Designing an antibody Fv against a GreA/GreB N-terminal domain protein

How does an antibody grip a mostly helical surface where acidic and basic side chains lie mixed with aromatics and methionine? Its loops have to cover the nonpolar patches while leaving the nearby charges paired or in water. That is the problem posed by this site on a transcription elongation factor GreA/GreB N-terminal domain-containing protein from Phycisphaerae.

Target, possibly one domain of the protein: MQSVTVILEHRDHTDLIKLLETRIRSERARAAAYKRLDDHSNAYFSKMEHERLVELKEAMVSGLQHLDDGNA

Starting Fv: VH: QVQLVQSGAEVKKPGSSVKVSCRASGGTSGNYGISWVRQAPGQGLEWMGGIPMDFGTPHYAQKFQGRVTITADASTSTAYMELSSLRSEDTAVYYCAREGDIDDEEGGRYTFIMDYWGQGTLVTVSS VL: AIRMTQSPSSVSASVGDRVTITCRASQSVSTRLAWYQQKPGKAPKLLIYSASSLYSGVPSRFSGSGSGTDFTLTISSLQPEDFATYYCQQYLFKRYTFGPGTKVDIK

Here is the predicted structure of the unmutated complex.
């Protein structure tokens, strides 16, 4: 698995969190819509994407996912 | 009522491959993932990977990346796990389990865990 | 990968005893923690999800608590059918890891 480390200004970090929040809401709405359409495959995928984005947001808020050994 | 029925026990020689099937039936129709978990004799549980039943890309534990292939056939509700280059250490019971949201929208989150398990398939690797 | 540990590795107990099992994650898993029971020769059975939520059909003597890295499974009054091995499992997205298990034996 490959990973990428980036350094962000505070306002860019805040803006990306807001973008993630928008995507999270969209995936929840999409999952509900697919469920009403009895489209279980796409509902499943939207729920999985929702969970991935929530965890990514939590990591960005806490900073826990990127422990930088070379922090100078 | 959800049921997962696995293929029968297998005896394999080192260096060969094994392919275990897992057929889901009953309960709610609709989509879910199938996870594969193995357990060596007297040992704990080890997650190997999983796949969504429809239109999904498999995902693998890093330890098994490159040796395990997980596939699904939605038309028969059957998932498959193939483990290649078998060694004696691969002797284990191989379980499939349904991976799906068991508590719809609890606290704004979805809970993807293994709530229904197959009966297990013993794979014995010996010379 | 997130490493999971459990304590104790085994415990001998009598019917009626209160049994407490702990699980520790190498990094925060929030409340994304499940507990399973496994009897010899059988597939695991889900007991607890989301750290403290009781799965359908599970007796109320089972309870779970914790968040972040430290979690506890408690059996308030051990019954004969509770002698088994108990596993915790973290379920962050696509990175499932089981603890090594805790065996609960008859004293």
């Amino acid at each position: 698995m490959q990973s990428v480390t980036v350094i962000l200004e505070h306002r860019d970090h805040t803006d990306l969190i807001k973008l993630l929040e928008t995507r999270i809401r969209s995936e929840r709405a999409r999952a509900a819509a697919y469920k009403r359409l009895d489209d279980h495959s796409n509902a499943y995928f939207s729920k999985m994407e929702h969970e991935r984005l929530v965890e990514l947001k939590e990591a960005m808020v806490s900073g826990l996912q990127h422990l930088d050994d070379g922090n100078a | 009522q959800v049921q997962l029925v696995q293929s029968g026990a297998e005896v394999k020689k080192p260096g060969s491959s094994v392919k275990v099937s897992c057929r889901a039936s009953g309960g709610t129709s609709g989509n879910y993932g199938i996870s594969w978990v193995r357990q060596a004799p007297g040992q704990g549980l080890e997650w190997m990977g999983g796949i969504p039943m429809d239109f999904g890309t498999p995902h693998y534990a890093q330890k098994f990346q490159g040796r395990v292939t997980i596939t699904a056939d939605a038309s028969t509700s059957t998932a498959y796990m193939e483990l290649s280059s078998l060694r004696s250490e691969d002797t284990a019971v191989y379980y499939c389990a349904r991976e799906g949201d068991i508590d719809d929208e609890e606290g704004g989150r979805y809970t993807f865990i293994m709530d229904y398990w197959g009966q297990g398939t013993l794979v014995t690797v010996s010379s | 990968a997130i490493r999971m540990t459990q304590s104790p590795s085994s415990v001998s107990a009598s019917v009626g005893d209160r049994v407490t099992i702990t699980c520790r994650a190498s990094q925060s898993v929030s409340t994304r923690l499940a507990w399973y029971q496994q009897k010899p020769g059988k597939a695991p059975k889900l007991l607890i999800y989301s750290a403290s939520s009781l799965y359908s059909g599970v007796p109320s003597r089972f309870s779970g608590s914790g968040s972040g890295t430290d979690f506890t499974l408690t059996i308030s009054s051990l019954q004969p059918e509770d002698f088994a091995t108990y596993y915790c499992q973290q379920y962050l997205f696509k990175r499932y890891t089981f603890g090594p298990g805790t065996k609960v034996d008859i004293k």

All structures and binding effects here are predictions from computer models, not measurements. Numbering is sequential along each chain, not by an antibody scheme. Each design is made from, and compared with, the best so far, called the parent sequence.

Design 1. Heavy-chain tyrosine 110 goes to aspartate. In CDR-H3, the tyrosine rests against target Lys47, His50 and Glu51, and its backbone hydrogen-bonds to Glu51. Introducing aspartate is predicted to lower binding sharply, so the parent sequence stays. No reliable complex emerges. Losing a broad ring and placing a negative charge near Glu51 are both plausible causes.

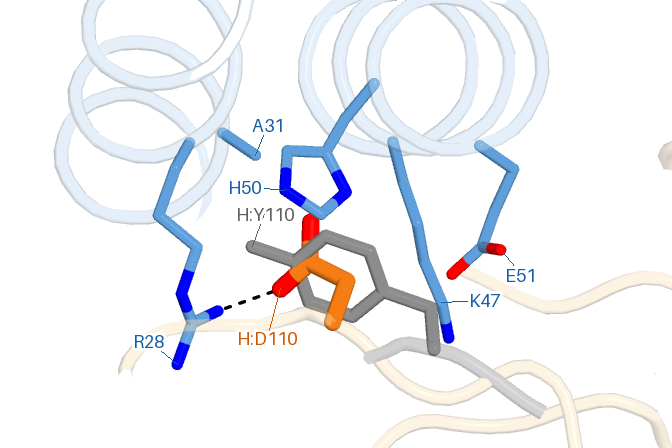
Heavy-chain tyrosine 110 (old, gray) to aspartate (new, orange), with target Arg28, Ala31, Lys47, His50 and Glu51 in blue. Here and below, any dashes link polar atoms that lie close in one sampled model; the text goes by what most predictions agree on, which may be fewer bonds.

Design 2. Heavy-chain serine 29, a CDR-H1 residue with no lasting target contact, goes to phenylalanine. In silico, this should raise affinity, and it becomes the parent sequence. The ring only grazes target His40, but heavy-chain Thr28 now packs there, while heavy-chain Asn31 loosens from His40 and Tyr44. Light-chain Arg32 gains a salt bridge to target Glu55. The benefit may come from the loops resettling.

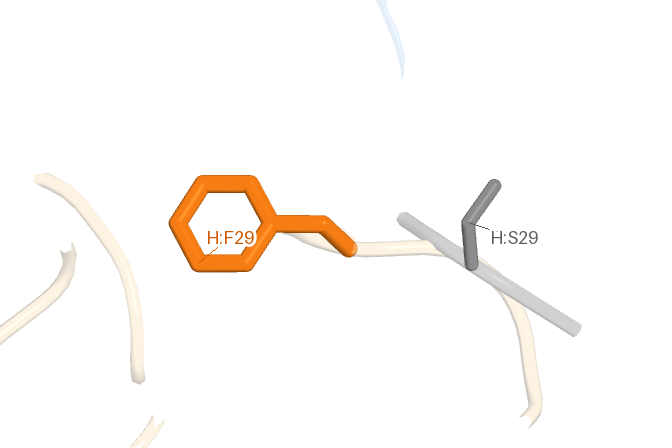
Heavy-chain serine 29 to phenylalanine, with the old binder overlaid on the new pose and no target residue near enough to draw.

Design 3. Two CDR-L3 changes come together: light-chain tyrosine 91 to lysine and phenylalanine 93 to tyrosine. Tyr91 brushes target Glu55, while Phe93 lies against Glu55 and Leu56, with a backbone hydrogen bond to Glu55. The pair improves predicted affinity, and both are carried forward. Lys91 makes no stable contact. Tyr93 keeps the backbone bond and packs against target Met48 and Arg52, and heavy-chain Pro52 also reaches Met48. Better cover of that methionine may help, though neither change can be credited alone.

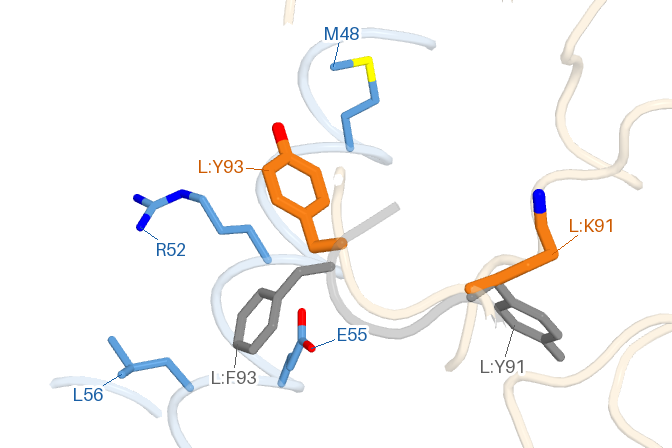
Light-chain tyrosine 91 to lysine and phenylalanine 93 to tyrosine, with target Met48, Arg52, Glu55 and Leu56.

Design 4. Heavy-chain glycine 100 goes to leucine and light-chain serine 30 to threonine. The old residues lightly touch target Tyr44 and Glu58, respectively. The modeled complex suggests looser binding than the parent sequence, so both are dropped. Leu100 still only skims Tyr44, and Thr30 has no regular partner. Heavy-chain Gly33 loses its backbone bond to Tyr44 and heavy-chain Pro52 leaves Met48, so the added bulk may unsettle neighboring loops.

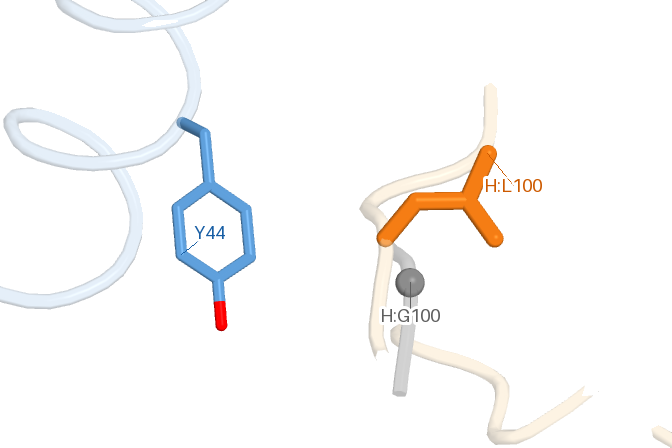
Heavy-chain glycine 100 to leucine, with target Tyr44.

Design 5. Heavy-chain glycine 108 and phenylalanine 112 both go to tryptophan. The glycine backbone hydrogen-bonds to target Arg28, and Phe112 sits against Tyr44, Lys47, Met48 and Glu51. After these changes, the binder is expected to hold on far more loosely, and the parent sequence stands. The model finds no dependable pose. Crowding is a reasonable guess, but it could arise at either position.

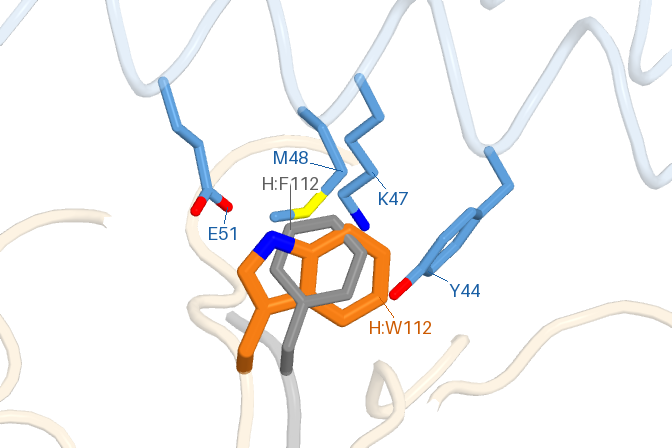
Heavy-chain phenylalanine 112 to tryptophan, with target Tyr44, Lys47, Met48 and Glu51.

Design 6. In CDR-H1, heavy-chain phenylalanine 29 goes to serine, glycine 30 to histidine and asparagine 31 to phenylalanine. All lightly touch target His40, with Gly30 also near Ser41 and both Gly30 and Asn31 near Tyr44. The set appears detrimental to predicted binding and is discarded. Ser29 and His30 just reach His40, and Phe31 finds no steady partner. Undoing the change from design 2 may explain part of the loss.

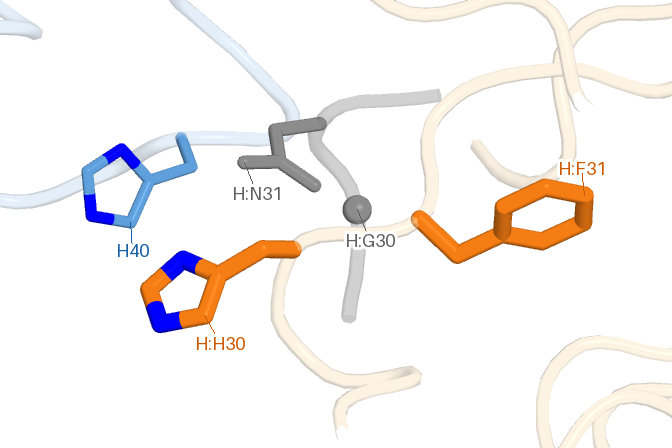
Heavy-chain glycine 30 to histidine and asparagine 31 to phenylalanine near target His40, with the old binder overlaid on the new pose.

Design 7. Light-chain arginine 32 goes to lysine. This CDR-L1 arginine lies against target Glu55 and forms a salt bridge with Glu58. Introducing lysine is predicted to lower binding, so arginine stays. The lysine engages neither glutamate, and light-chain Tyr93 loses its backbone bond to Glu55. Since the charge is unchanged, arginine's reach and broad guanidinium group probably matter.

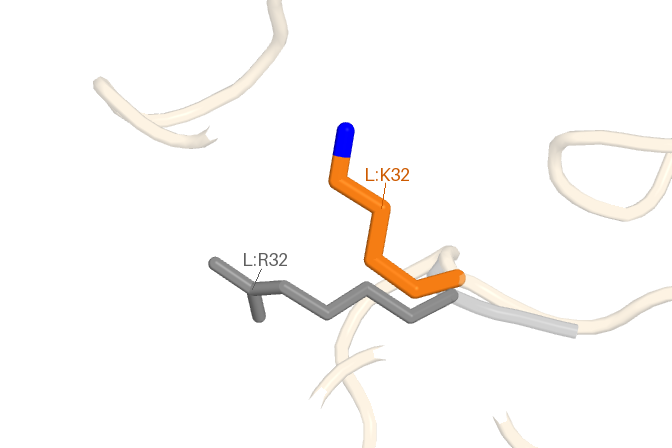
Light-chain arginine 32 to lysine, with the old binder overlaid on the new pose and no target residue within drawing range.

Design 8. Heavy-chain tyrosine 110 goes to phenylalanine and phenylalanine 112 to leucine. Together the original rings cover target Tyr44, Lys47, Met48, His50 and Glu51. In silico, this should lower affinity greatly, and neither change is kept. Phe110 still packs broadly, even reaching Arg28 and Ala31, but lacks the backbone bond to Glu51. Leu112 retains only Tyr44, and heavy-chain Arg109 loses its packing and its salt bridge to Glu58. The shrunken footprint at 112 is a likely cause, although the missing hydroxyl at 110 may contribute.

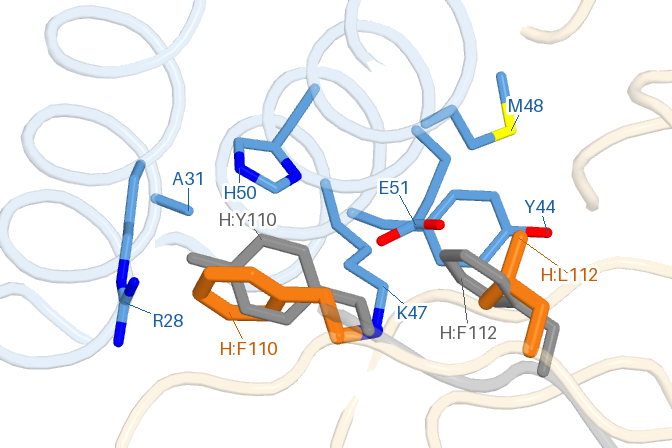
Heavy-chain tyrosine 110 to phenylalanine and phenylalanine 112 to leucine, with target Arg28, Ala31, Tyr44, Lys47, Met48, His50 and Glu51.

Design 9. Heavy-chain phenylalanine 55 goes to histidine and glycine 108 to asparagine. Phe55, in CDR-H2, rests on target Ser41 and Asn42, and Gly108 has its backbone bond to Arg28. The pair leaves predicted affinity about as is, and the parent sequence remains. His55 grazes target Phe45, and Asn108 grazes Arg28 and His50. The lost contacts may be worth little, or be offset by light-chain Arg32 regaining its salt bridge to Glu55.

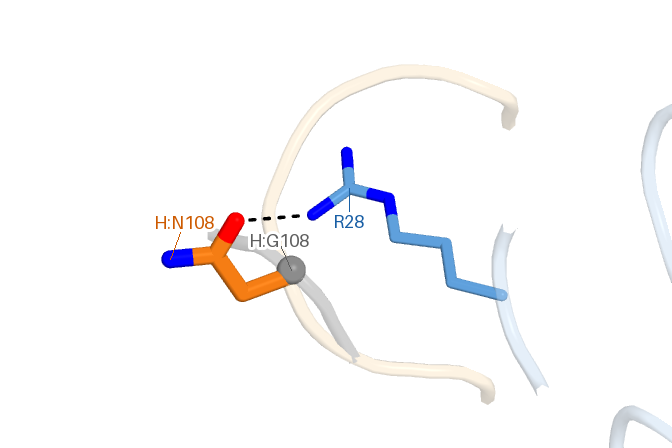
Heavy-chain glycine 108 to asparagine, with target Arg28.

Design 10. Heavy-chain aspartate 101 goes to asparagine, heavy-chain aspartate 103 to isoleucine and light-chain tyrosine 93 to threonine. Both aspartates pair with target Lys47, and Asp103 also with Lys35, while Tyr93 covers Met48 and Arg52 and bonds to Glu55 through its backbone. The modeling suggests much looser binding, so all are set aside. No credible pose is found. Stripping out the salt bridges and the ring together probably costs too much, but their shares are unknown.

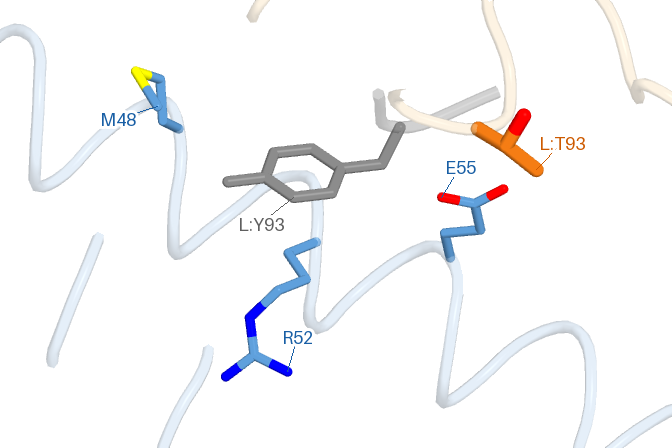
Light-chain tyrosine 93 to threonine, overlaid on the earlier design's pose, with target Met48, Arg52 and Glu55.

Design 11. Heavy-chain asparagine 31, in marginal contact with target His40 and Tyr44, goes to aspartate. Afterward the binder is expected to hold on about as tightly as the parent sequence, which is retained. Asp31 makes the same faint contacts, suggesting that this edge position accepts a charge on a similarly sized side chain.

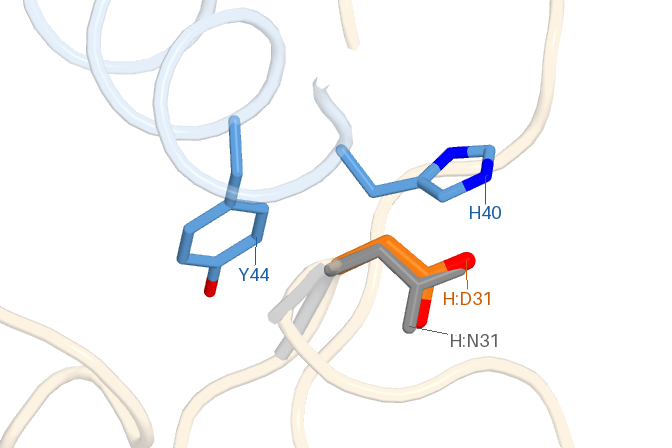
Heavy-chain asparagine 31 to aspartate, with target His40 and Tyr44.

Design 12. Light-chain lysine 94, which only brushes target Met48, goes to glycine. The change appears strongly detrimental in the model, and lysine stays. Gly94 grazes target Glu55. Light-chain Arg32 shifts from Glu55 and Glu58 to Glu51, and heavy-chain Phe112 loses contact with Glu51. The lysine's own contact cannot explain so large an effect; perhaps glycine makes CDR-L3 too flexible, or the charge matters beside this acidic patch.

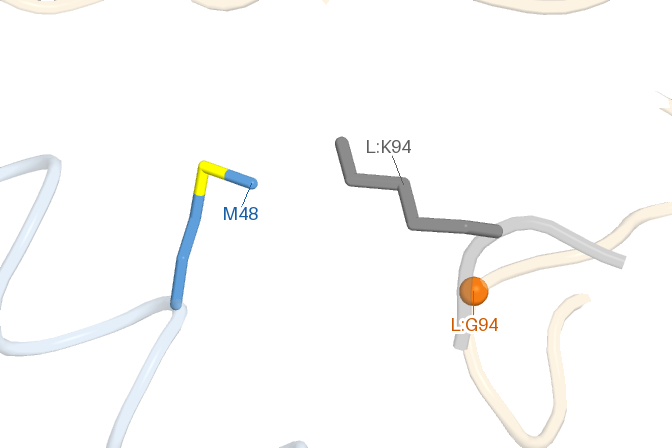
Light-chain lysine 94 to glycine, with target Met48.

Design 13. Heavy-chain phenylalanine 55, lying against target Ser41 and Asn42, goes to asparagine. Introducing it is predicted to leave binding essentially intact, so the parent sequence stands. Asn55 just reaches target Phe45, as histidine does in design 9. A ring on this polar patch seems to contribute little.

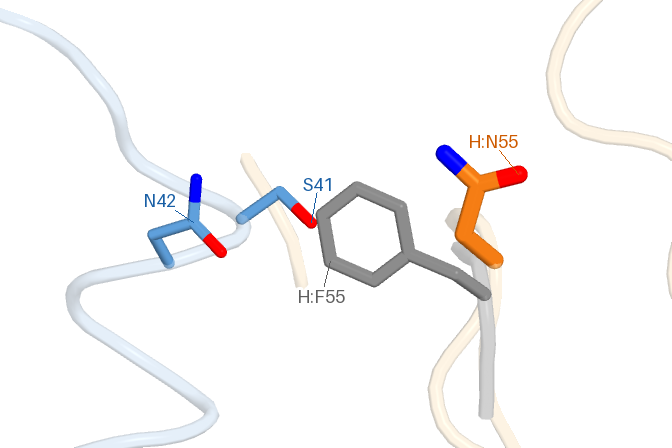
Heavy-chain phenylalanine 55 to asparagine, with target Ser41 and Asn42.

Design 14. Heavy-chain glycine 108, with its backbone bond to target Arg28, goes to glutamine. In silico, this should not appreciably alter affinity, and it is not adopted. Gln108 keeps the bond, which needs no particular side chain, and its flexible polar arm can presumably stay in water.

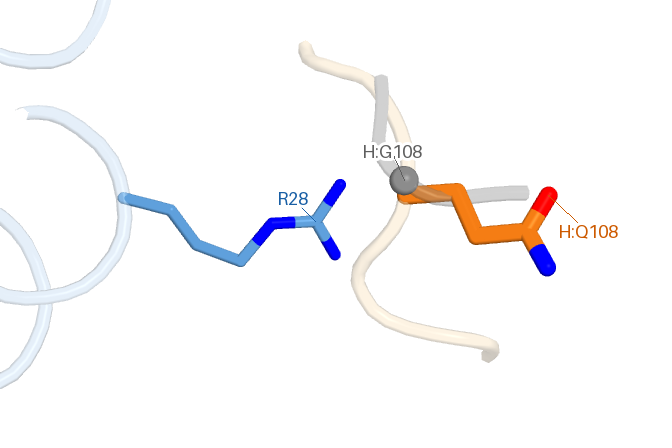
Heavy-chain glycine 108 to glutamine, with target Arg28.

Design 15. The same heavy-chain glycine 108, next to target Arg28, goes to tyrosine. This weakens predicted affinity severely, so glycine stays. The ring packs on Arg28, but the backbone bond disappears. Heavy-chain Glu99 also loses its backbone bond to target Tyr44, and heavy-chain Arg109 its packing on Glu51. With asparagine and glutamine tolerated, a bulky ring probably displaces CDR-H3, which would also fit the tryptophan in design 5.

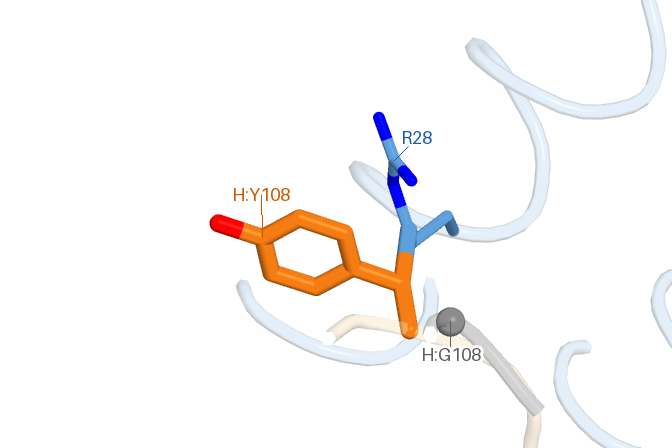
Heavy-chain glycine 108 to tyrosine, with target Arg28.

Design 16. Heavy-chain asparagine 31 goes to aspartate, methionine 53 to isoleucine and aspartate 54 to glycine. Asn31 skims target His40 and Tyr44, Met53 has no consistent contact, and Asp54 packs and hydrogen-bonds with Ser41. The modeled complex suggests tighter binding, and all three changes are kept. Asp31 and Ile53 add no contact, and Gly54 only grazes Ser41. Light-chain Arg32 gains a salt bridge to Glu55, while heavy-chain Gly108 loses its bond to Arg28. Asp31 alone is neutral in design 11, so CDR-H2 may be settling into a better shape, though the contacts don't explain the gain.

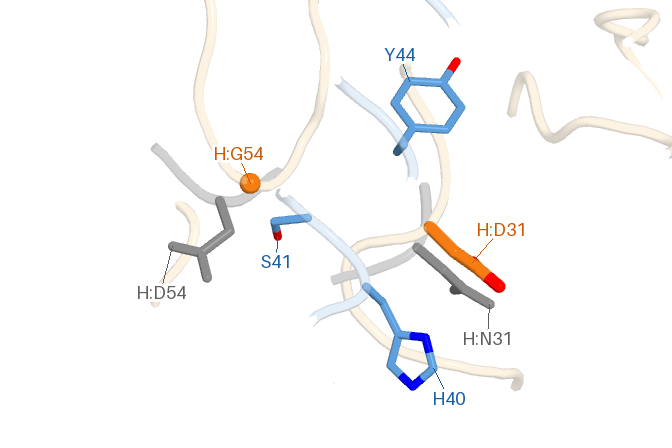
Heavy-chain asparagine 31 to aspartate and aspartate 54 to glycine, with target His40, Ser41 and Tyr44.

Design 16 is the best overall, with a confidently modeled interface and far better predicted binding than the start. It carries heavy-chain Phe29, Asp31, Ile53 and Gly54, plus light-chain Lys91 and Tyr93.

Final Fv: VH: QVQLVQSGAEVKKPGSSVKVSCRASGGTFGDYGISWVRQAPGQGLEWMGGIPIGFGTPHYAQKFQGRVTITADASTSTAYMELSSLRSEDTAVYYCAREGDIDDEEGGRYTFIMDYWGQGTLVTVSS VL: AIRMTQSPSSVSASVGDRVTITCRASQSVSTRLAWYQQKPGKAPKLLIYSASSLYSGVPSRFSGSGSGTDFTLTISSLQPEDFATYYCQQKLYKRYTFGPGTKVDIK

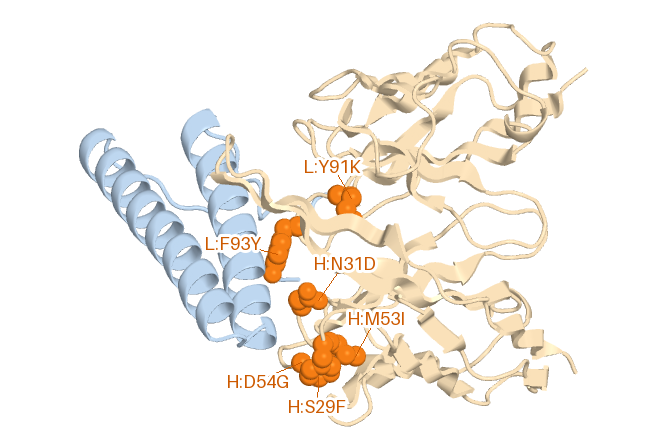
The final complex, with the target pale blue, the binder pale orange and side chains that differ from the start as orange spheres.

So what does this target want? The predictions favor an aromatic core, with heavy-chain Tyr110 and Phe112 spread over the helix face from target Tyr44 to Glu51, and light-chain Tyr93 on Met48 and Arg52. Around it they favor matched charges. Heavy-chain Asp101 and Asp103 face target Lys47 and Arg28, respectively, though they are tested only within a combination. Heavy-chain Arg109 and light-chain Arg32 and Arg95 meet the acidic patch of Glu51, Glu55, Glu58 and Asp69.

At the edges, the models favor phenylalanine at heavy-chain 29 and tolerate aspartate at 31, polar replacements at 55 and amides at 108. They argue against aspartate at heavy-chain 110, a bulky ring at heavy-chain 108, lysine at light-chain 32 and glycine at light-chain 94. Both designs that resize heavy-chain Phe112 fare badly in the models, each alongside another change, so the predictions favor leaving the core as it is and adjusting the loops around it.